Our starting design is a nanobody of 116 residues, lying against a largely hydrophobic stretch of strands and loops on dTDP-4-dehydrorhamnose 3,5-epimerase from Hungatella.

Target sequence: MGGFKFEQCGNIEGLYLVEPQVFSDERGYNLEAYHAGSFRDAGLDMVFVQDNLSMSAKGTLRGMHFQKNYQQGKLVCVVSGEVFDAVVDIRDGSRTYGQWFGTVLSAETKNMLYVPEGFAHGFLVLSDTAVFMVS

Starting nanobody: EVQLQASGGGLVQAGGSLRLSCAASRSLSSFIVVGWYRQAPGKQRELVASIFLFDFTVYPDSVKGRFAISRDNAENTVYLQMNSLKPEDTAVYYCNTQTLTHRQFWGQGTQVTVSS

Structure prediction before any mutation:
């Protein structure tokens, strides 16, 4: 099941759109939301130690959040609903310092965003509710 | 069709202050980010300050602590307060807006000249 696609977001080094492989039939779907071997093969060698899941109402605007301490990359996906997800590169010395990227993440498209350390992150809920997971 | 009107530039002595204004033809809530960029002769355009719809602000080290970006949603205007100006701040200053779909709009530049 190593069918992940990784696409760098513009010219921002280390920031990736991630598309999992989805197996569907008339009863539903199945996918791997994360696979350590597949991510390592793509050059993303991390250990996620906590998954946060939240539900927010339409129009909720959260963030942007940045933590200097205990930083590591994050994998962001939408389990239900749809958000506009935005990140800003605030890595010291980055060639793309101050640049941002944003896209719609949704349960329907199943696209995810890998955000390296040193970014501020926020989202805007577009659907009536959205369930948002960060690993 | 977004029109941006930048104003407030001028000549000022080092250590002085200026306040730039950028008036937008649409509600500021239409944009994920509004920012100020500057370009000195022979140099690349660089970010000076930005303010996101999330109220998150970004400043490069060269202006951090001296410049402050703010917005007035009722007037559809973004301001750049520039304090403790230095000769190296001399440049044409441009405002820029970006939508959720990454569409960019640029205003006309306003010249800032800081004399020693």
């Amino acid at each position: 099941m190593g069918g992940f696609k990784f696409e760098q977001c513009g010219n921002i080094e280390g920031l990736y759109l991630v598309e999992p492989q989805v197996f569907s039939d008339e009863r539903g779907y199945n996918l791997e939301a994360y696979h350590a071997g597949s991510f390592r093969d793509a050059g993303l060698d991390m250990v996620f130690v906590q998954d946060n899941l939240s539900m927010s109402a339409k129009g909720t605007l959260r963030g942007m959040h940045f933590q200097k301490n205990y930083q590591q990359g994050k994998l962001v996906c939408v389990v239900s609903g749809e958000v506009f997800d935005a990140v800003v590169d605030i890595r010291d010395g980055s060639r793309t310092y101050g640049q941002w990227f944003g896209t719609v993440l949704s349960a329907e498209t199943k696209n995810m965003l890998y955000v390296p350390e040193g970014f501020a992150h926020g989202f805007l809920v577009l659907s009536d509710t959205a369930v948002f997971m960060v690993s | 069709e977004v029109q941006l009107q930048a104003s407030g530039g001028g000549l000022v002595q080092a250590g002085g202050s200026l306040r730039l204004s950028c008036a937008a033809s649409r509600s500021l809530s239409s944009f994920i980010v509004v920012g100020w960029y500057r370009q000195a002769p022979g140099k690349q355009r660089e970010l000076v300050a930005s303010i996101f719809l999330f109220d998150f602000t970004v400043y490069p080290d060269s202006v951090k602590g001296r410049f402050a970006i703010s917005r007035d949603n009722a007037e559809n205007t973004v301001y750049l307060q520039m304090n403790s100006l230095k000769p190296e701040d001399t440049a044409v200053y441009y405002c820029n807006t970006q939508t959720l779909t990454h569409r960019q709009f640029w205003g006309q530049g306003t010249q800032v000249t800081v004399s020693s």

We number residues sequentially along each chain, with no antibody scheme. The nanobody's CDR2 lays Phe52, Phe54 and Phe56 around the target's Met64, while its CDR1 and CDR3 gather at the target's Phe84 and Trp100. Every structure and binding outcome here comes from computation, and none has been measured.

## Variant 1

We begin with Phe56Val + Leu100Phe. The nanobody's Phe56 touches the target's Met64, Ile90 and Ala120, and its Leu100 touches target Phe84.

The result is a predicted gain, making this the current lead. Val56 meets target His65 and Ala120, while Phe100 keeps Phe84 and reaches target Leu124. The ring's longer reach may help, though we cannot separate the edits.

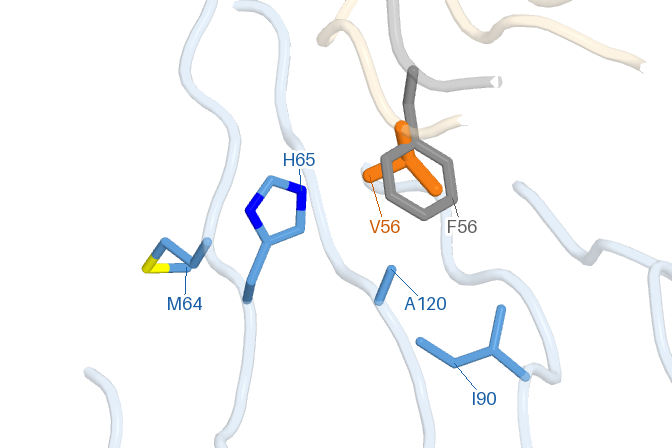
Phe56Val beside Met64, His65, Ile90 and Ala120, with the old side chain gray, the new one orange and target residues blue. The close-ups each come from a single predicted structure, whose polar contacts are dashed; the description keeps to bonds found in a majority of the models.

## Variant 2

Next comes Ile32Tyr + Val58Ile. In the current lead, Ile32 rests against target Phe84, Ala86 and Trp100, and Val58 against target Tyr97.

Predicted affinity is far lower. Yet Tyr32 keeps those neighbours and hydrogen-bonds to the target's Gly122 backbone, and Ile58 adds target Val88 and Ile90. The nanobody's Phe54 loses target Ala86, hinting at crowding, but the contacts explain little.

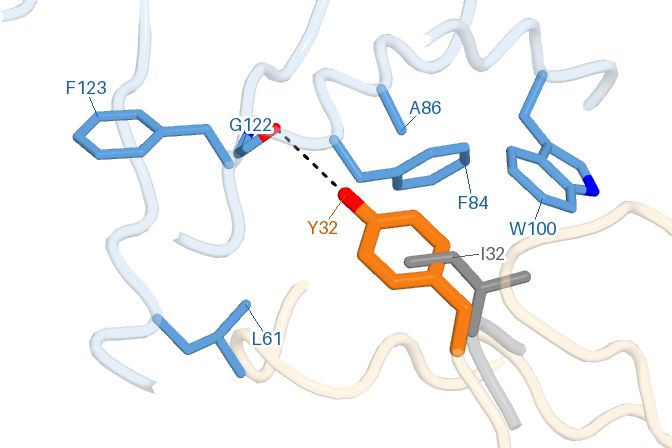
Ile32Tyr among target residues including Phe84, Ala86, Trp100 and Gly122.

## Variant 3

Ile32Leu + Leu53Arg changes that same isoleucine, along with a leucine that leans on target Leu61.

This pair is expected to hurt. Leu32 loses target Phe84, while Arg53 still touches Leu61. The altered branching at 32 could be responsible, as could a charge beside a hydrophobic partner.

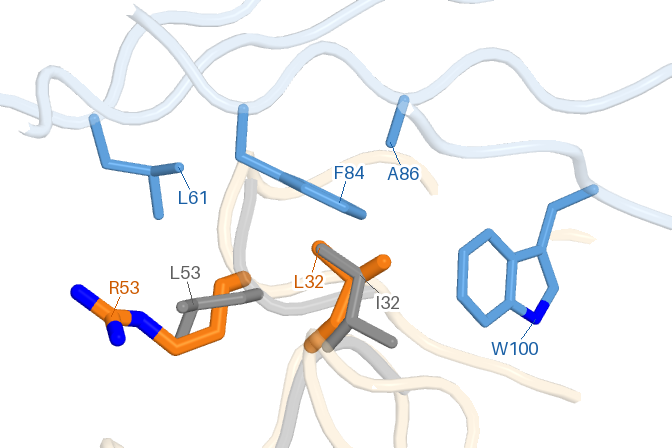
Ile32Leu + Leu53Arg near target Leu61, Phe84, Ala86 and Trp100.

## Variant 4

With Ile32Asn + Phe100Leu, we edit two residues that share target Phe84.

We get a large predicted loss. Asn32 retains only target Trp100, and Leu100 no longer reaches target Leu124. Stripping hydrophobic cover from this patch probably outweighs a new hydrogen bond between nanobody Lys64 and target Tyr97.

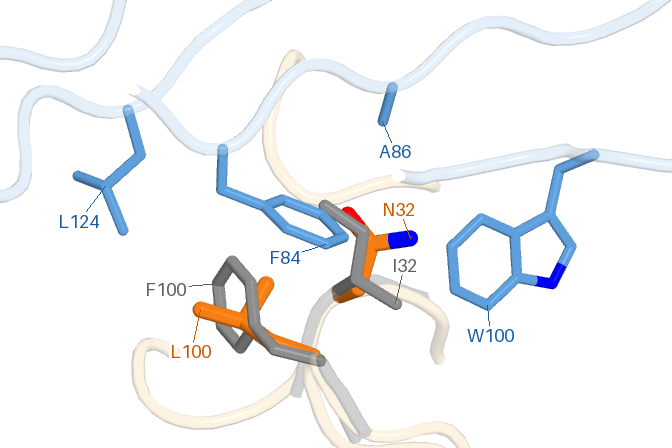
Ile32Asn + Phe100Leu with target Phe84, Ala86, Trp100 and Leu124.

## Variant 5

Now consider Tyr59Phe + Phe100Glu. Tyr59 hydrogen-bonds through its backbone to target Tyr97, and Phe100 spans target Phe84 and Leu124.

The combination is predicted to diminish binding. Phe59 preserves the backbone bond, but Glu100 loses Leu124. A carboxylate against a nonpolar surface is the likelier culprit.

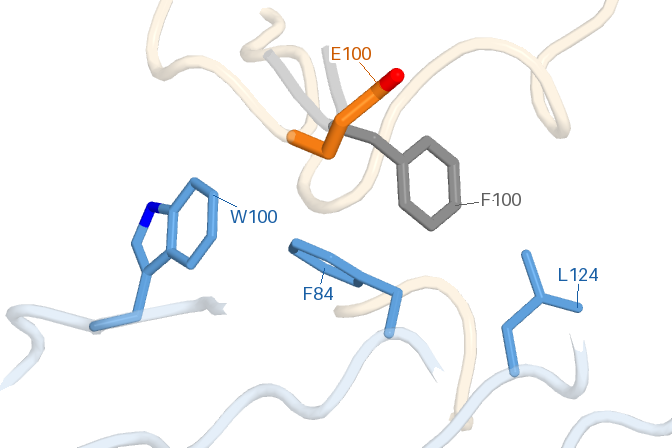
Phe100Glu near target Phe84, Trp100 and Leu124.

## Variant 6

Leu53Phe + Tyr59Leu replaces the neighbour of target Leu61 and the backbone partner of target Tyr97.

Predicted affinity is essentially unchanged, so we keep the current lead. Phe53 spreads onto target Ala86, Gly122 and Phe123, but nanobody Ile32 and Phe54 both lose Ala86, and Leu59 only grazes Tyr97. Gains and losses may cancel.

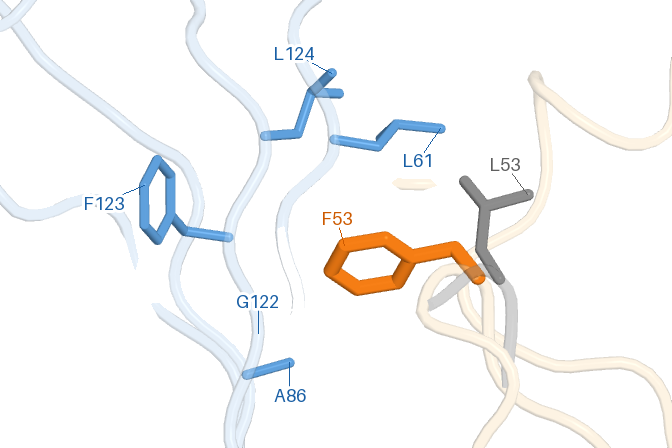
Leu53Phe with target Leu61, Ala86, Gly122, Phe123 and Leu124.

## Variant 7

We turn to Ile32Val + Phe54Trp. Ile32 covers target Phe84, Ala86 and Trp100, and Phe54 lies among target Leu61, Gly63, Ala86, His121 and Gly122.

This is predicted to boost binding and becomes the current lead. Trp54 adds target Met64, Phe84 and Phe123, with hydrogen bonds to the backbone of target Arg62 and Phe123. Val32 gives up Ala86. Plausibly the indole fills this site better, and the smaller valine leaves it room.

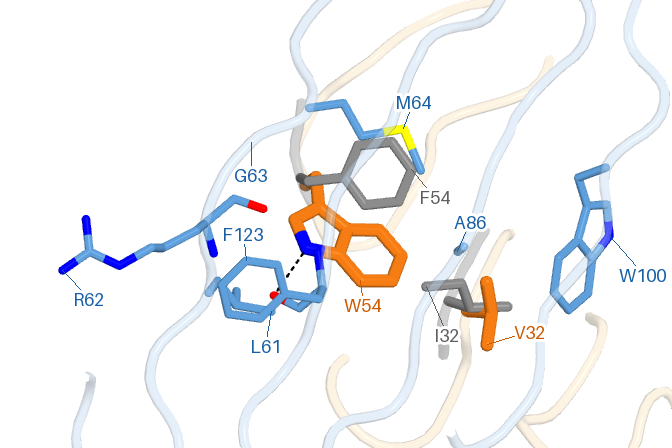
Ile32Val + Phe54Trp amid target Leu61, Arg62, Gly63, Met64, Ala86, Trp100 and Phe123.

## Variant 8

From there we try Val32Thr + Leu53Tyr. Val32 touches target Phe84 and Trp100, and Leu53 still touches target Leu61.

Here we see a predicted loss. Thr32 lets go of Phe84, Tyr53 finds no new partner, and nanobody Phe100 loses target Leu124. Threonine is shaped like valine, so its polarity may be the trouble, although the tyrosine could contribute.

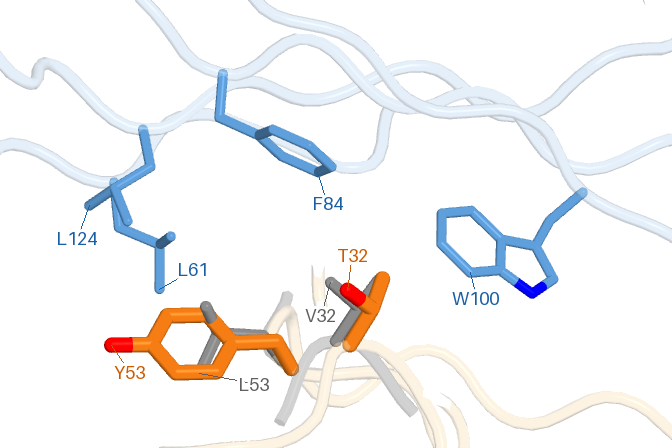
Val32Thr + Leu53Tyr around target Leu61, Phe84, Trp100 and Leu124.

## Variant 9

Phe52Ile + Leu53Trp alters adjacent residues, the first against target Val88 and Trp100, the second against target Leu61.

These edits are expected to hurt badly. Ile52 loses Trp100. Trp53 extends to target Phe84, Ala86 and Phe123, while nanobody Trp54 loses target Met64 and its bond to target Arg62. The two tryptophans may be competing for space.

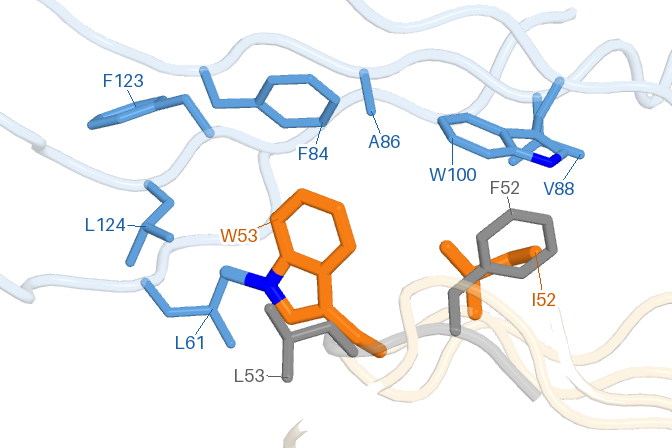
Phe52Ile + Leu53Trp near target residues including Leu61, Phe84, Val88, Trp100 and Phe123.

## Variant 10

Next is Trp54Phe + Gln98Glu. Trp54 bonds to the target backbone at Arg62 and Phe123, and Gln98 both touches and hydrogen-bonds to target Trp100.

Predicted affinity falls sharply. Glu98 keeps its contacts, whereas Phe54 loses both backbone bonds along with target Met64, Phe84 and Phe123. That points toward position 54, though the new charge could also cost something.

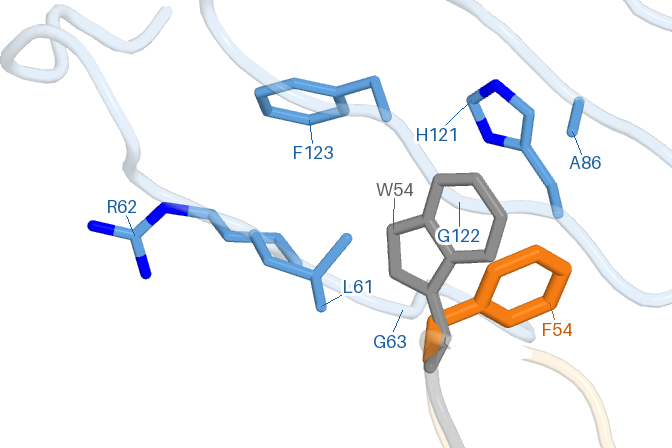
Trp54Phe with target residues including Leu61, Arg62, Gly63, Gly122 and Phe123.

## Variant 11

In Leu53Met + Val56Phe, the outgoing leucine touches target Leu61 and the valine touches only target Met64.

The pair is expected to help, and we carry it forward as the current lead. Met53 stays with Leu61, while Phe56 bridges target Met64, Ile90 and Ala120, and nanobody Phe52 regains Met64. Fuller hydrophobic cover is a likely reason. Since variant 1 removed this ring with a predicted gain, its value may depend on the accompanying edits.

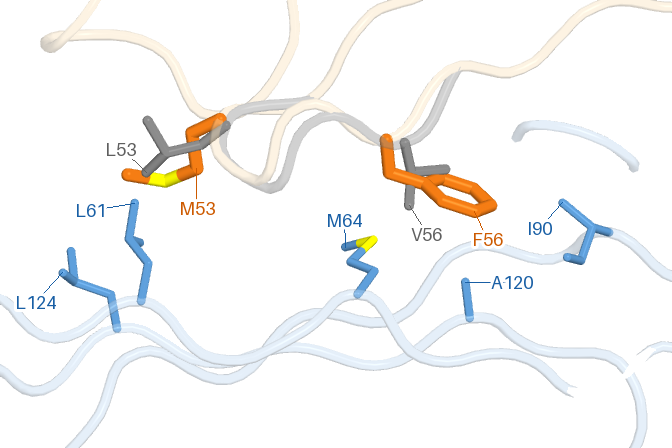
Leu53Met + Val56Phe beside target Leu61, Met64, Ile90, Ala120 and Leu124.

## Variant 12

We revisit Trp54Phe + Gln98Glu in this new setting, where Trp54 still bonds to the target backbone and Gln98 to target Trp100.

Again there is a large predicted loss. Glu98 holds on, but Phe54 touches only target Gly63, His121 and Gly122, and nanobody Phe52 and Phe56 both lose target Met64. The indole may help seat its aromatic neighbours.

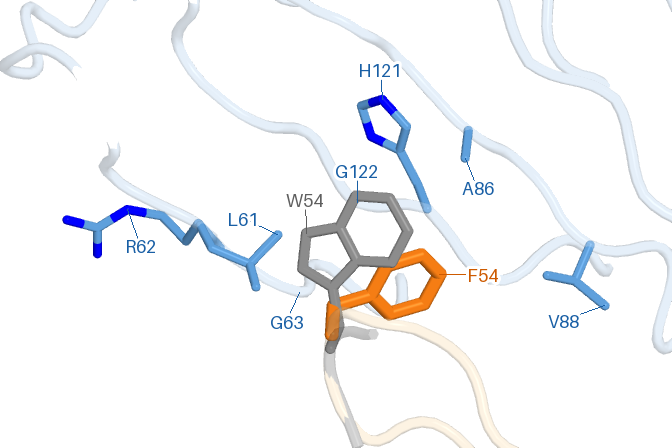
Trp54Phe near target residues including Arg62, Gly63, His121 and Gly122.

## Variant 13

Val32Phe + Trp54Phe edits the valine on target Phe84 and Trp100, together with the tryptophan that shares Phe84.

This is predicted to diminish binding greatly. Phe32 adds target Met64 and Ala86, while Phe54 loses Phe84, Ala86 and the backbone bonds. Moving bulk to position 32 apparently cannot replace the indole, and this time the loss comes with Gln98 intact.

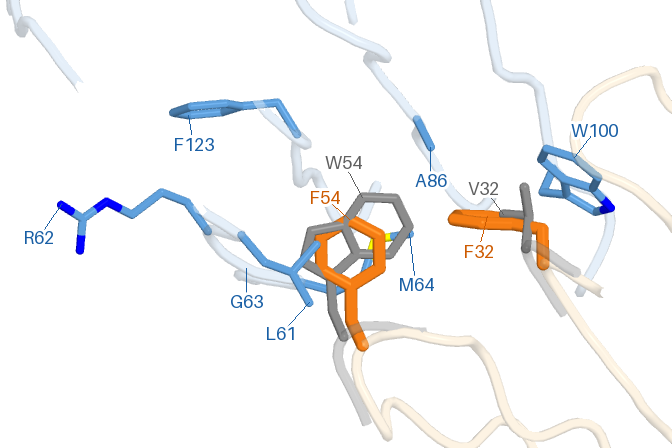
Val32Phe + Trp54Phe among target residues including Arg62, Met64, Ala86, Trp100 and Phe123.

## Variant 14

Trp54Tyr + Gln98Lys changes the hydrogen-bond partners of the target's Arg62 and Phe123 backbone and of its Trp100.

Predicted affinity is much lower. Tyr54 bonds to the backbone of target Phe123 and Leu124 but loses Phe84 and Ala86. Lys98 makes no bond to Trp100, and nanobody His102 loses target Trp100, Phe101 and Gly102. Either disruption could account for the drop.

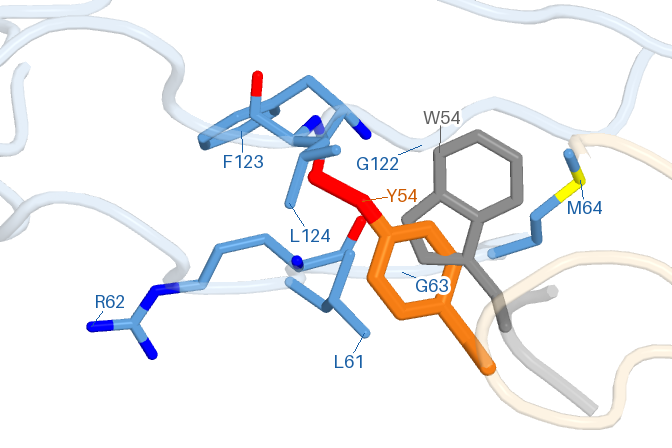
Trp54Tyr with target residues including Arg62, Met64, Phe123 and Leu124.

## Variant 15

Now take Phe56Tyr + Tyr59Arg. Phe56 covers target Met64, Ile90 and Ala120, and the Tyr59 backbone bonds to target Tyr97.

Predicted binding is about the same, and the current lead stays. Tyr56 trades Ile90 for target Val88, nanobody Val58 picks up both, and Arg59 keeps the backbone bond. Preserving the ring and that bond may be enough.

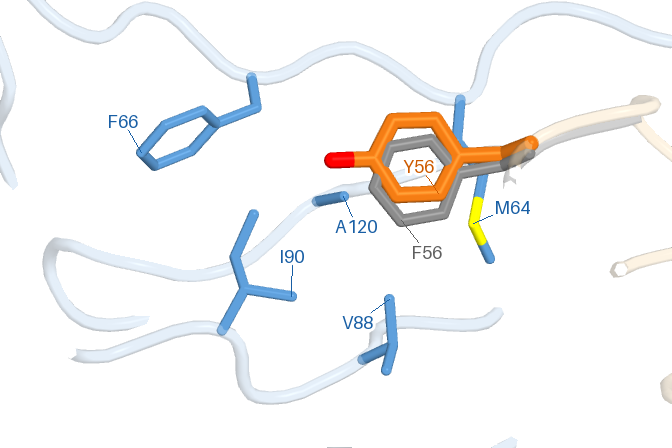
Phe56Tyr beside target Met64, Phe66, Val88, Ile90 and Ala120.

## What the target asks for

The best design overall is variant 11, carrying Ile32Val + Leu53Met + Phe54Trp + Leu100Phe relative to the start. Its interface is confidently modelled, and its predicted affinity is far higher.

Final nanobody: EVQLQASGGGLVQAGGSLRLSCAASRSLSSFVVVGWYRQAPGKQRELVASIFMWDFTVYPDSVKGRFAISRDNAENTVYLQMNSLKPEDTAVYYCNTQTFTHRQFWGQGTQVTVSS

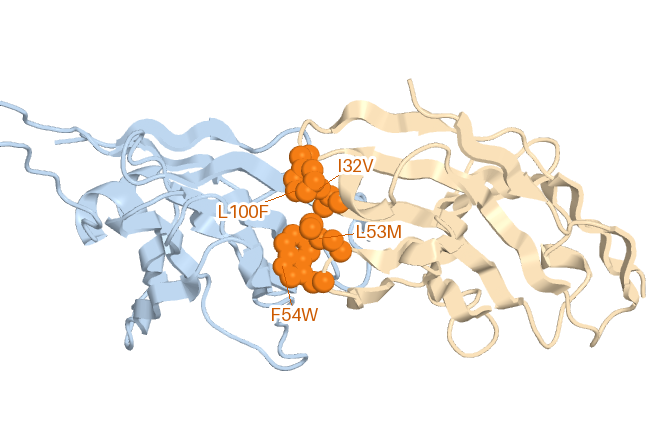
The final complex, with the target pale blue, the nanobody pale orange and side chains that differ from the start as orange spheres.

Because the edits came in pairs, preferences at single positions are inferences. The predictions most clearly favor tryptophan at nanobody position 54, combining broad hydrophobic contact with bonds to the target backbone. Around it they favor phenylalanines at 52 and 56 against target Met64, with tyrosine tolerated at 56, and flexible methionine at 53 against target Leu61.

At target Phe84, they favor a compact, branched hydrophobe at nanobody position 32 and phenylalanine at 100. They also favor keeping nanobody Gln98 and His102 against target Trp100. Position 59 appears permissive, probably because it works through its backbone.

The predictions argue against polar or aromatic residues at 32, charges at 53, 98 or 100, smaller rings at 54, and added bulk that displaces the tryptophan from its contacts.